Designing a minibinder for a Streptomyces DUF6907 domain-containing protein

Target sequence: MNEPRTVTLATVDHGDVTVPEPAWCAGHDDHVPVHRSDLTHYGPETTLAFRGTVLHRFLIGQAPYAALDTRELCGYLLQEEYAVSITPADLDAFAAALVEHAAVLRHQARELSVLLAGGAQ

Starting binder sequence: DEEIERAAAEILEKMKKYFRKLKNGKEYFEKIIYSPILLYLEVKSLSSDLSNKEIVRIVQIIRDLFR

A model of the two together, with the target as the first chain:
Amino acid sequence: MNEPRTVTLATVDHGDVTVPEPAWCAGHDDHVPVHRSDLTHYGPETTLAFRGTVLHRFLIGQAPYAALDTRELCGYLLQEEYAVSITPADLDAFAAALVEHAAVLRHQARELSVLLAGGAQ
Amino acid sequence: DEEIERAAAEILEKMKKYFRKLKNGKEYFEKIIYSPILLYLEVKSLSSDLSNKEIVRIVQIIRDLFR
């Protein structure tokens, strides 16, 4: 039987804080001491990239002690500006990339729904 | 590190200039600044060739300015 995972993270204002480590969290190997209100969990990032430019970023995340943001698990989406002239072949390739990315986001939406439905458990 | 602090100042200025020009830009700027996660994504998008640890440190510097 698996025990709940925890992680201990250094803070600049509350010493070391031990919190649950969600199963979806990508980890904290790059952690640096921050204020407790800035402690975060990130899931793996999903990106849309085309011709070397990242156009979309998405991850599931949580900041359990946030002061001015939600403390609940949610999705975080960033969209970049993008303007190019494009050939017919590159337009077809871009369309294929968009279709693949949409499928990933639909999967992430379903995963997030499952996590939120089970989070009260 | 002075280089990381300079990068943070440059990124913050880019954000300020961009959102100043937008309708409701102040609200969008504040939403990003007040979310450590949205700010992480924003810094990552405005950066190139920075390690994840460097990005996290930049987020910390900017967050501390608005704490």

All structures and binding outcomes described here are computed predictions, and none is an experimental measurement.

What happens when the binder receives L41F and R63E? In helix 3, L41 rests against the target's R57, L59, Y76 and L78, while R63 in helix 4 forms a salt bridge with the target's D38.

Predicted affinity falls. F41 touches the target's Y42 and L59 but loses R57, Y76 and L78, and E63 puts a negative charge beside D38. A poorly fitting ring and charge repulsion could both contribute.

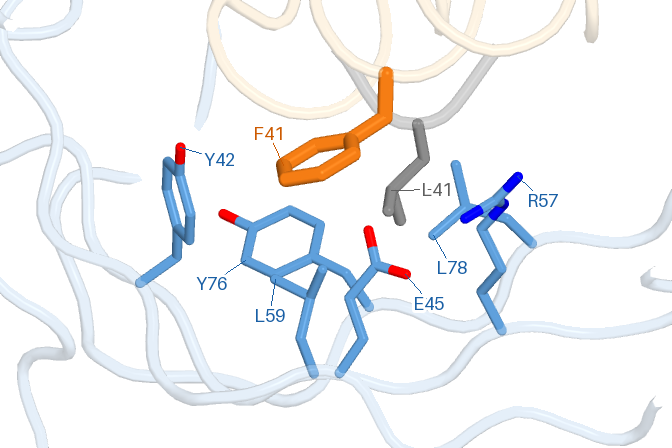
L41F beside target Y42, R57, L59, Y76 and L78, with the old side chain gray, the new one orange and target residues blue. Each close-up shows one of several predicted models, with close polar atoms joined by dashes; the text goes by what most predictions agree on, which may be fewer bonds.

How does a candidate with S35R and R67Q fare? Both binder residues lie in loops: S35 hydrogen-bonds to the target's D69, and R67 hydrogen-bonds to H35 and S37 and pairs with the charge of D38.

Predicted affinity falls sharply. R35 gains a salt bridge to D69, but Q67 keeps only a contact with H35 and a hydrogen bond to D38. The new bridge may be poor compensation for R67's network, though neither replacement is tested alone.

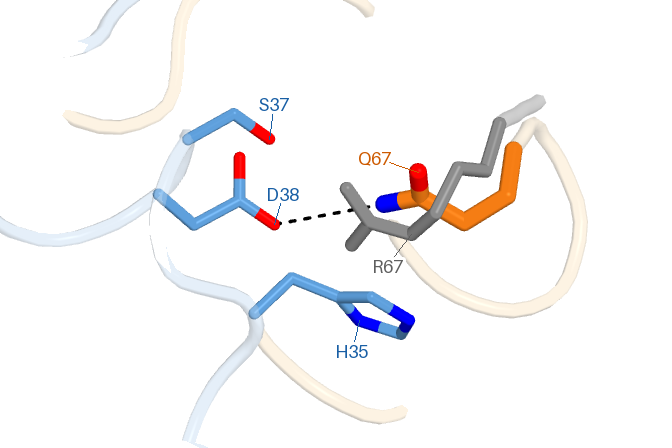
R67Q with target H35, S37 and D38.

What do L41Y and R63H do to the binder, given that L41 nestles among the target's R57, L59, Y76 and L78 and R63 pairs with D38?

They make predicted affinity fall. Y41 reaches the target's Y42 and hydrogen-bonds to E45, but again leaves R57 and Y76. H63 retains a hydrogen bond to D38 without the salt bridge. This suggests that a ring suits position 41 poorly, that 63 needs a full positive charge, or both.

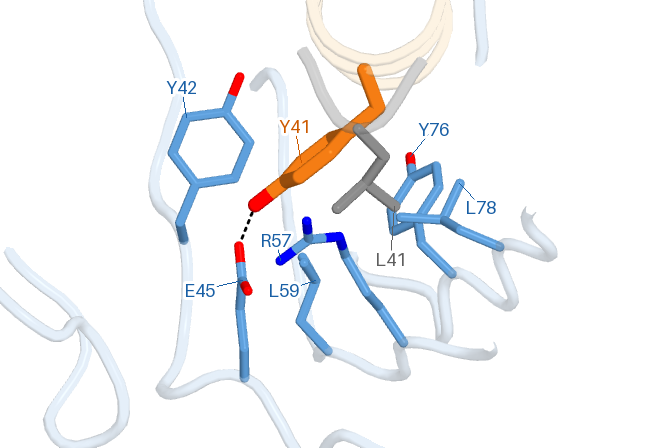
L41Y with target Y42, E45, R57, L59, Y76 and L78.

What about I37K with D64E? The binder's I37, in helix 3, sits among the target's T40, Y42, G61, Q62 and Y76, and its D64 hydrogen-bonds to H35.

Predicted affinity falls steeply, and the model cannot place the binder reliably. With no trustworthy contacts to read, the likeliest explanation is the cost of burying a charged lysine where isoleucine fitted, although the longer E64 may also matter.

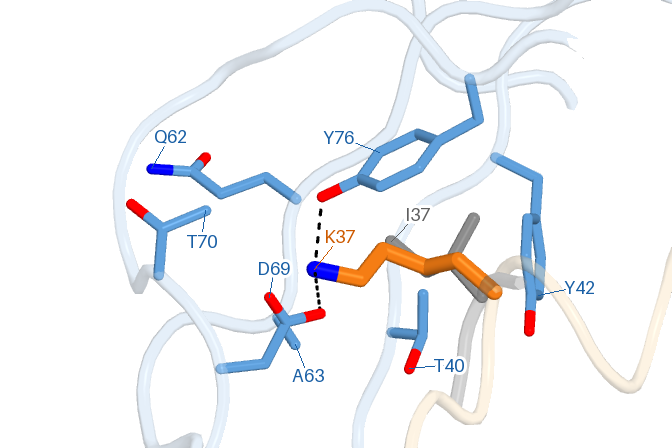
I37K with target T40, Y42, Q62 and Y76.

How does the binder respond to P36V and L41I? Its P36, at the start of helix 3, touches the target's D38 and T40, while L41 meets the patch around L59 and L78.

There is a large fall in predicted affinity, with no dependable binding arrangement. Both new side chains are hydrophobic, but they branch close to the backbone, which may disturb the helix or its fit. Their effects cannot be separated.

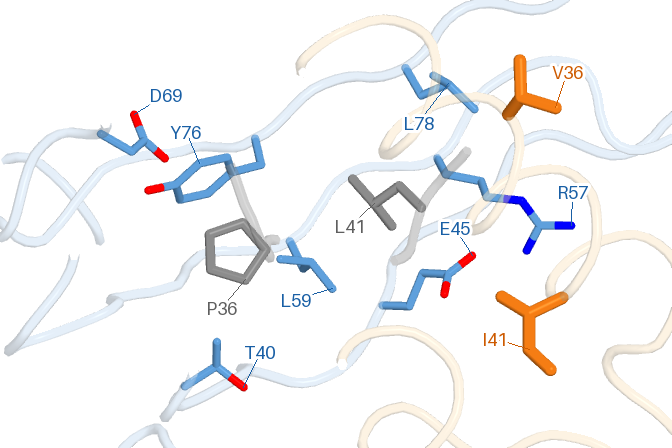
P36V and L41I overlaid on the parent sequence's pose, with target T40, R57, L59, Y76 and L78.

What follows from Y40R and E42P in the binder's helix 3? Y40 leans on the target's Y42, and E42 only grazes L78.

Predicted affinity falls a long way, and the binder's position becomes uncertain. Proline is the natural suspect, since it lacks the backbone hydrogen-bond donor needed in the middle of a helix.

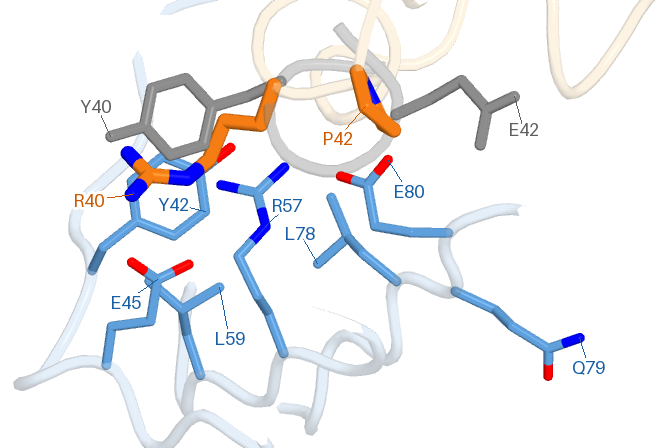
Y40R and E42P with target Y42, L59, L78 and E80.

What is the effect of L38I and K44M? The binder's L38 touches the target's Y76, and its K44 forms a salt bridge with E45 while lying against the positively charged R57.

For this candidate, predicted affinity falls. I38 still touches Y76 and M44 still touches R57, but the bridge to E45 is gone. That bridge may be worth more than relief from the nearby like charge, though the change in shape at 38 could also cost something.

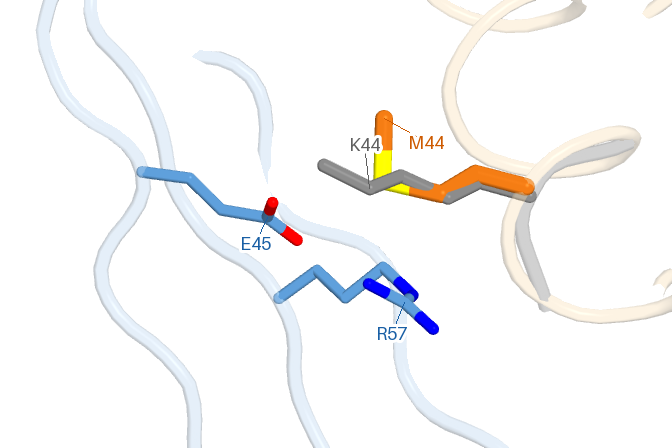
K44M with target E45 and R57.

How do Y34G and S35E work out? The binder's Y34, in helix 2, rests on the target's L68, and S35 hydrogen-bonds to D69.

Predicted affinity falls. G34 makes no lasting contact, E35 sets one acid against another at D69, and the binder's P36 loses touch with D38. Lost packing and repulsion are both plausible causes.

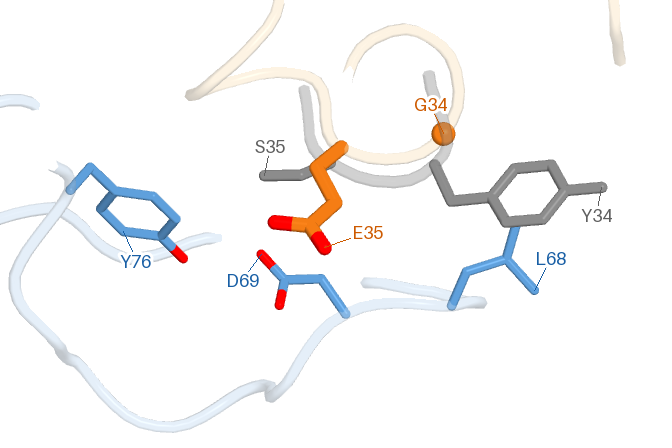
Y34G and S35E with target L68, D69 and Y76.

What comes of Y18N and R67L? Y18, in the binder's helix 1, lies against the target's E81 and hydrogen-bonds to it, while R67 engages H35, S37 and D38.

The result is a fall in predicted affinity. N18 scarcely reaches E81, and L67 merely brushes L68. Leucine can supply neither arginine's hydrogen bonds nor its charge, which probably explains part of the loss.

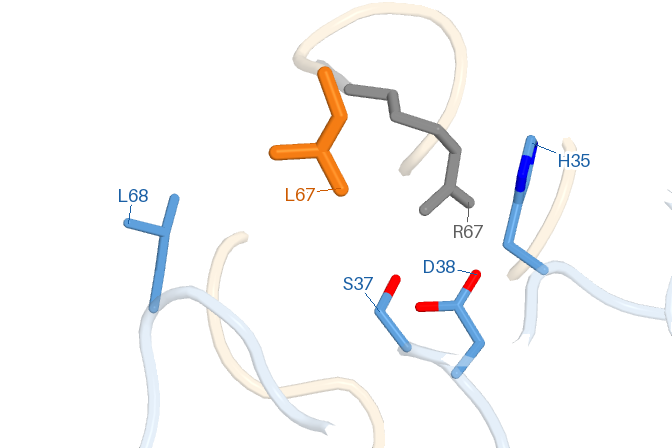
R67L with target H35, S37, D38 and L68.

What if the binder takes Y18K and Y40R, where Y18 hydrogen-bonds to the target's E81 and Y40 leans on the target's Y42?

Predicted affinity rises, and this candidate becomes the parent sequence. K18 forms a salt bridge with the target's E80, and R40 adds a hydrogen bond to Y42 while still lying against it. Either may drive the gain. Since R40 is accommodated here, E42P looks the likelier cause of the earlier loss.

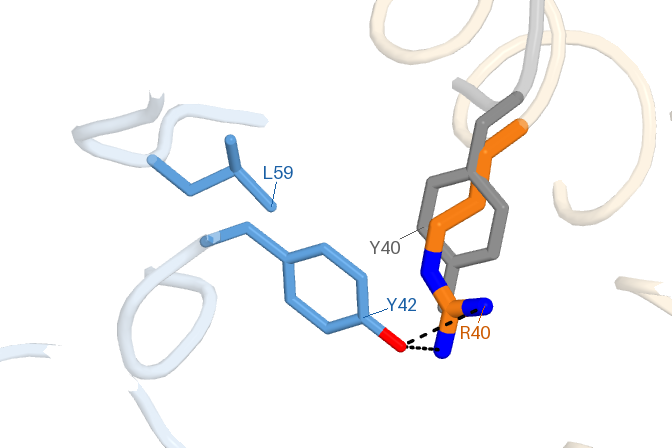
Y40R with target Y42 and L59.

How does this parent sequence respond to S35I and N52K? Its S35 hydrogen-bonds to the target's D69, and N52 in helix 4 touches D30.

Its predicted affinity falls. I35 touches D69 and Y76 but cannot make serine's hydrogen bond, and K52 meets D30 without forming a salt bridge. The added contacts apparently do not make up for the lost polar bond.

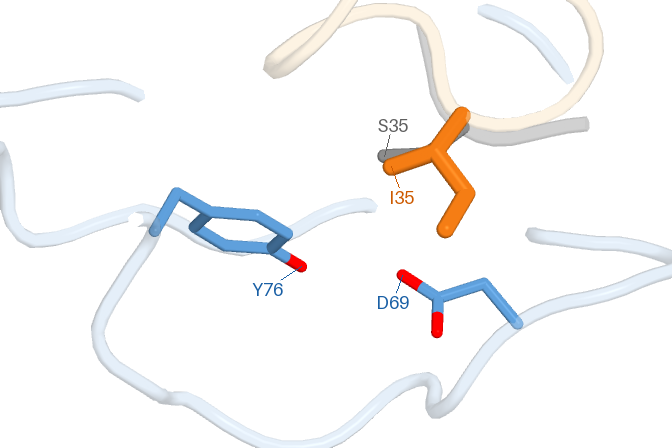
S35I with target D69 and Y76.

What happens with P36K and V56I? The binder's P36 sits against the target's D38 and T40, and V56 in helix 4 touches V32.

Predicted affinity falls heavily, leaving no reliable model of the complex. Both candidates that remove P36 have lost a clear placement, suggesting that its compact ring helps seat helix 3, although each carries a second replacement.

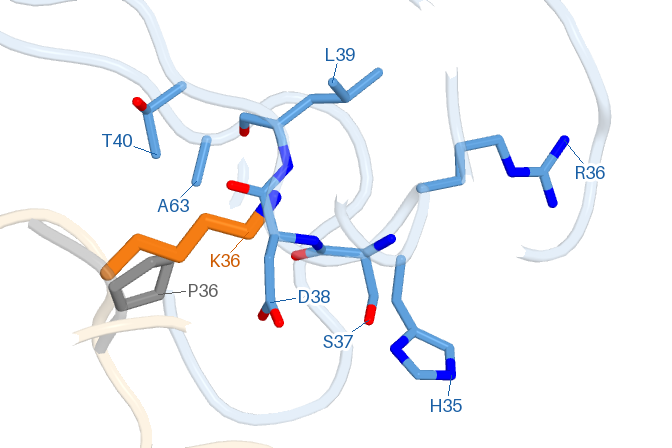
P36K overlaid on the parent sequence's pose, with target H35, S37, D38 and T40.

What difference do Y34F and Q60Y make? The binder's Y34 rests on the target's L68, while Q60 touches V34 and hydrogen-bonds to the backbone of P33.

Predicted affinity holds about steady, and the parent sequence stays. F34 keeps the L68 contact, so the hydroxyl seems dispensable. Y60 touches V34 and H35, but the bond to P33 disappears, as does the one from the binder's D64 to H35. Gains and losses may cancel.

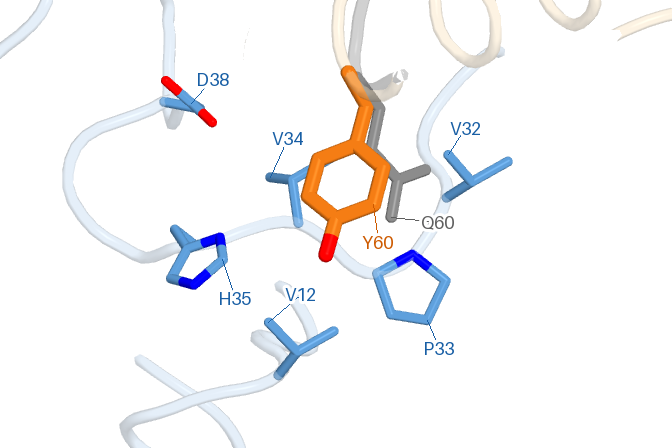
Q60Y with target P33, V34 and H35.

Where do S45R and R67Q lead? S45, in the binder's helix 3, hydrogen-bonds to the target's R57 and E80, and R67 holds H35, S37 and D38.

They lead to a sharp fall in predicted affinity. R45 forms a salt bridge with E80, but the binder's K18 loses its own bridge there, its L41 leaves Y76, and Q67 hardly reaches H35. The bulky arginine may displace its neighbors, and losing R67 has accompanied a fall every time.

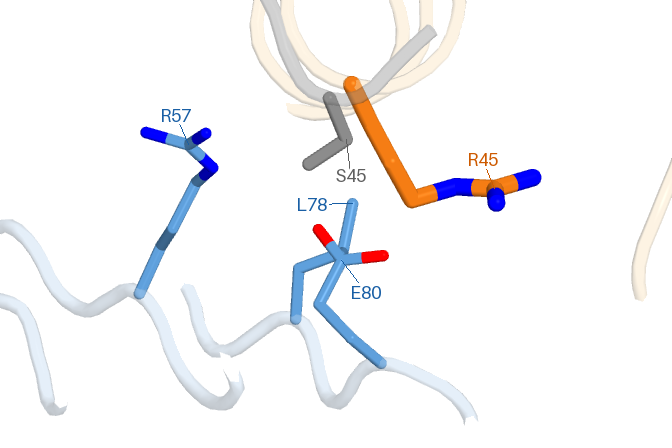
S45R with target R57, L78 and E80.

How do L41M and V56N compare with the parent sequence, whose L41 meets the target's R57, L59, Y76 and L78 and whose V56 touches V32?

With this pair, predicted affinity rises, and the candidate becomes the parent sequence. M41 keeps leucine's partners and adds F58. N56 stays against V32 and hydrogen-bonds to the backbone of D30. Flexible, unbranched methionine may fit where rings and isoleucine seemed not to, but it shares any credit with N56.

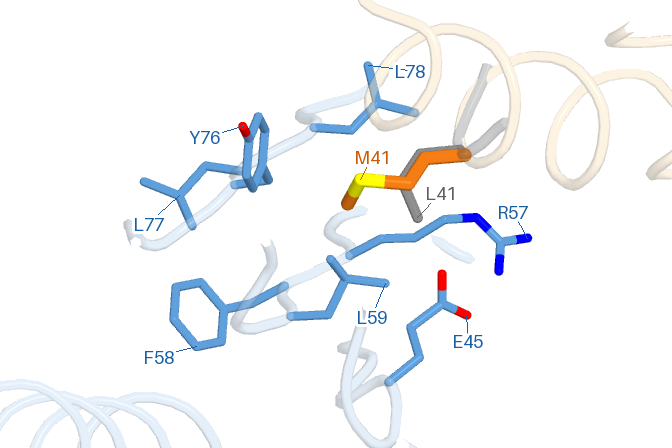
L41M with target R57, F58, L59, Y76 and L78.

What do E42Q and I61V change? The binder's E42 lies near the like charge of the target's E80, and I61 in helix 4 has no persistent target contact.

Predicted affinity is essentially unchanged, so neither replacement is kept. Q42 removes the like-charge pairing and touches L78, while V61 remains off the interface. The repulsion was probably minor.

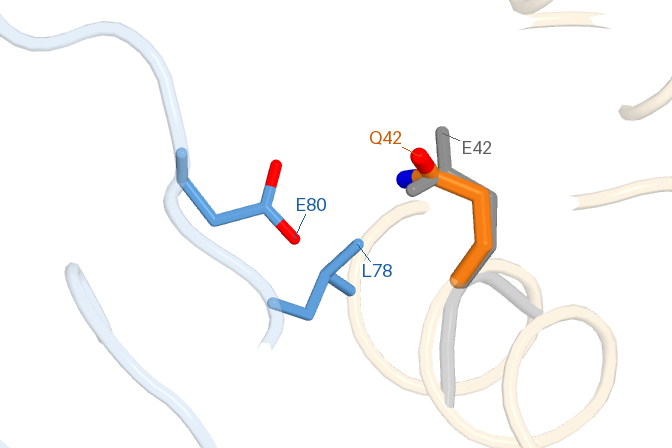
E42Q with target L78 and E80.

Which design is best overall? It carries Y18K, Y40R, L41M and V56N, has a confidently modelled interface, and is far above the start in predicted affinity.

Final binder sequence: DEEIERAAAEILEKMKKKFRKLKNGKEYFEKIIYSPILLRMEVKSLSSDLSNKEINRIVQIIRDLFR

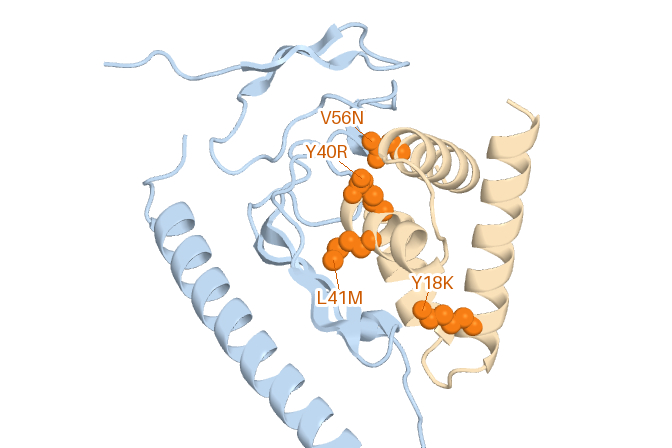
The final complex, with the target pale blue, the binder pale orange and side chains that differ from the start as orange spheres.

What does this target want from a binder? Because the replacements came in pairs, single-position preferences are inferences. The predictions favor a hydrophobic core on binder helix 3: proline at 36, isoleucine at 37 and leucine at 38 against the target's T40 and Y76, with methionine at 41 reaching F58, L59 and L78. An aromatic ring at binder position 34 covers the target's L68.

Around that core, they favor positive binder residues facing target acids: K18 to E80, K44 to E45, and R63 and R67 to D38. Hydrogen bonds complete the fit, from the binder's S35 to D69, R40 to Y42, S45 to R57 and E80, and N56 to the D30 backbone. Binder positions 42, 60 and 61 appear to allow some variation.

The predictions argue against charge at binder position 37, rings or isoleucine at 41, proline in the middle of helix 3, new acids facing the target's D38 or D69, and giving up P36 or R67. They also discourage trading the small serines at 35 and 45 for bulky residues, even when a new salt bridge forms.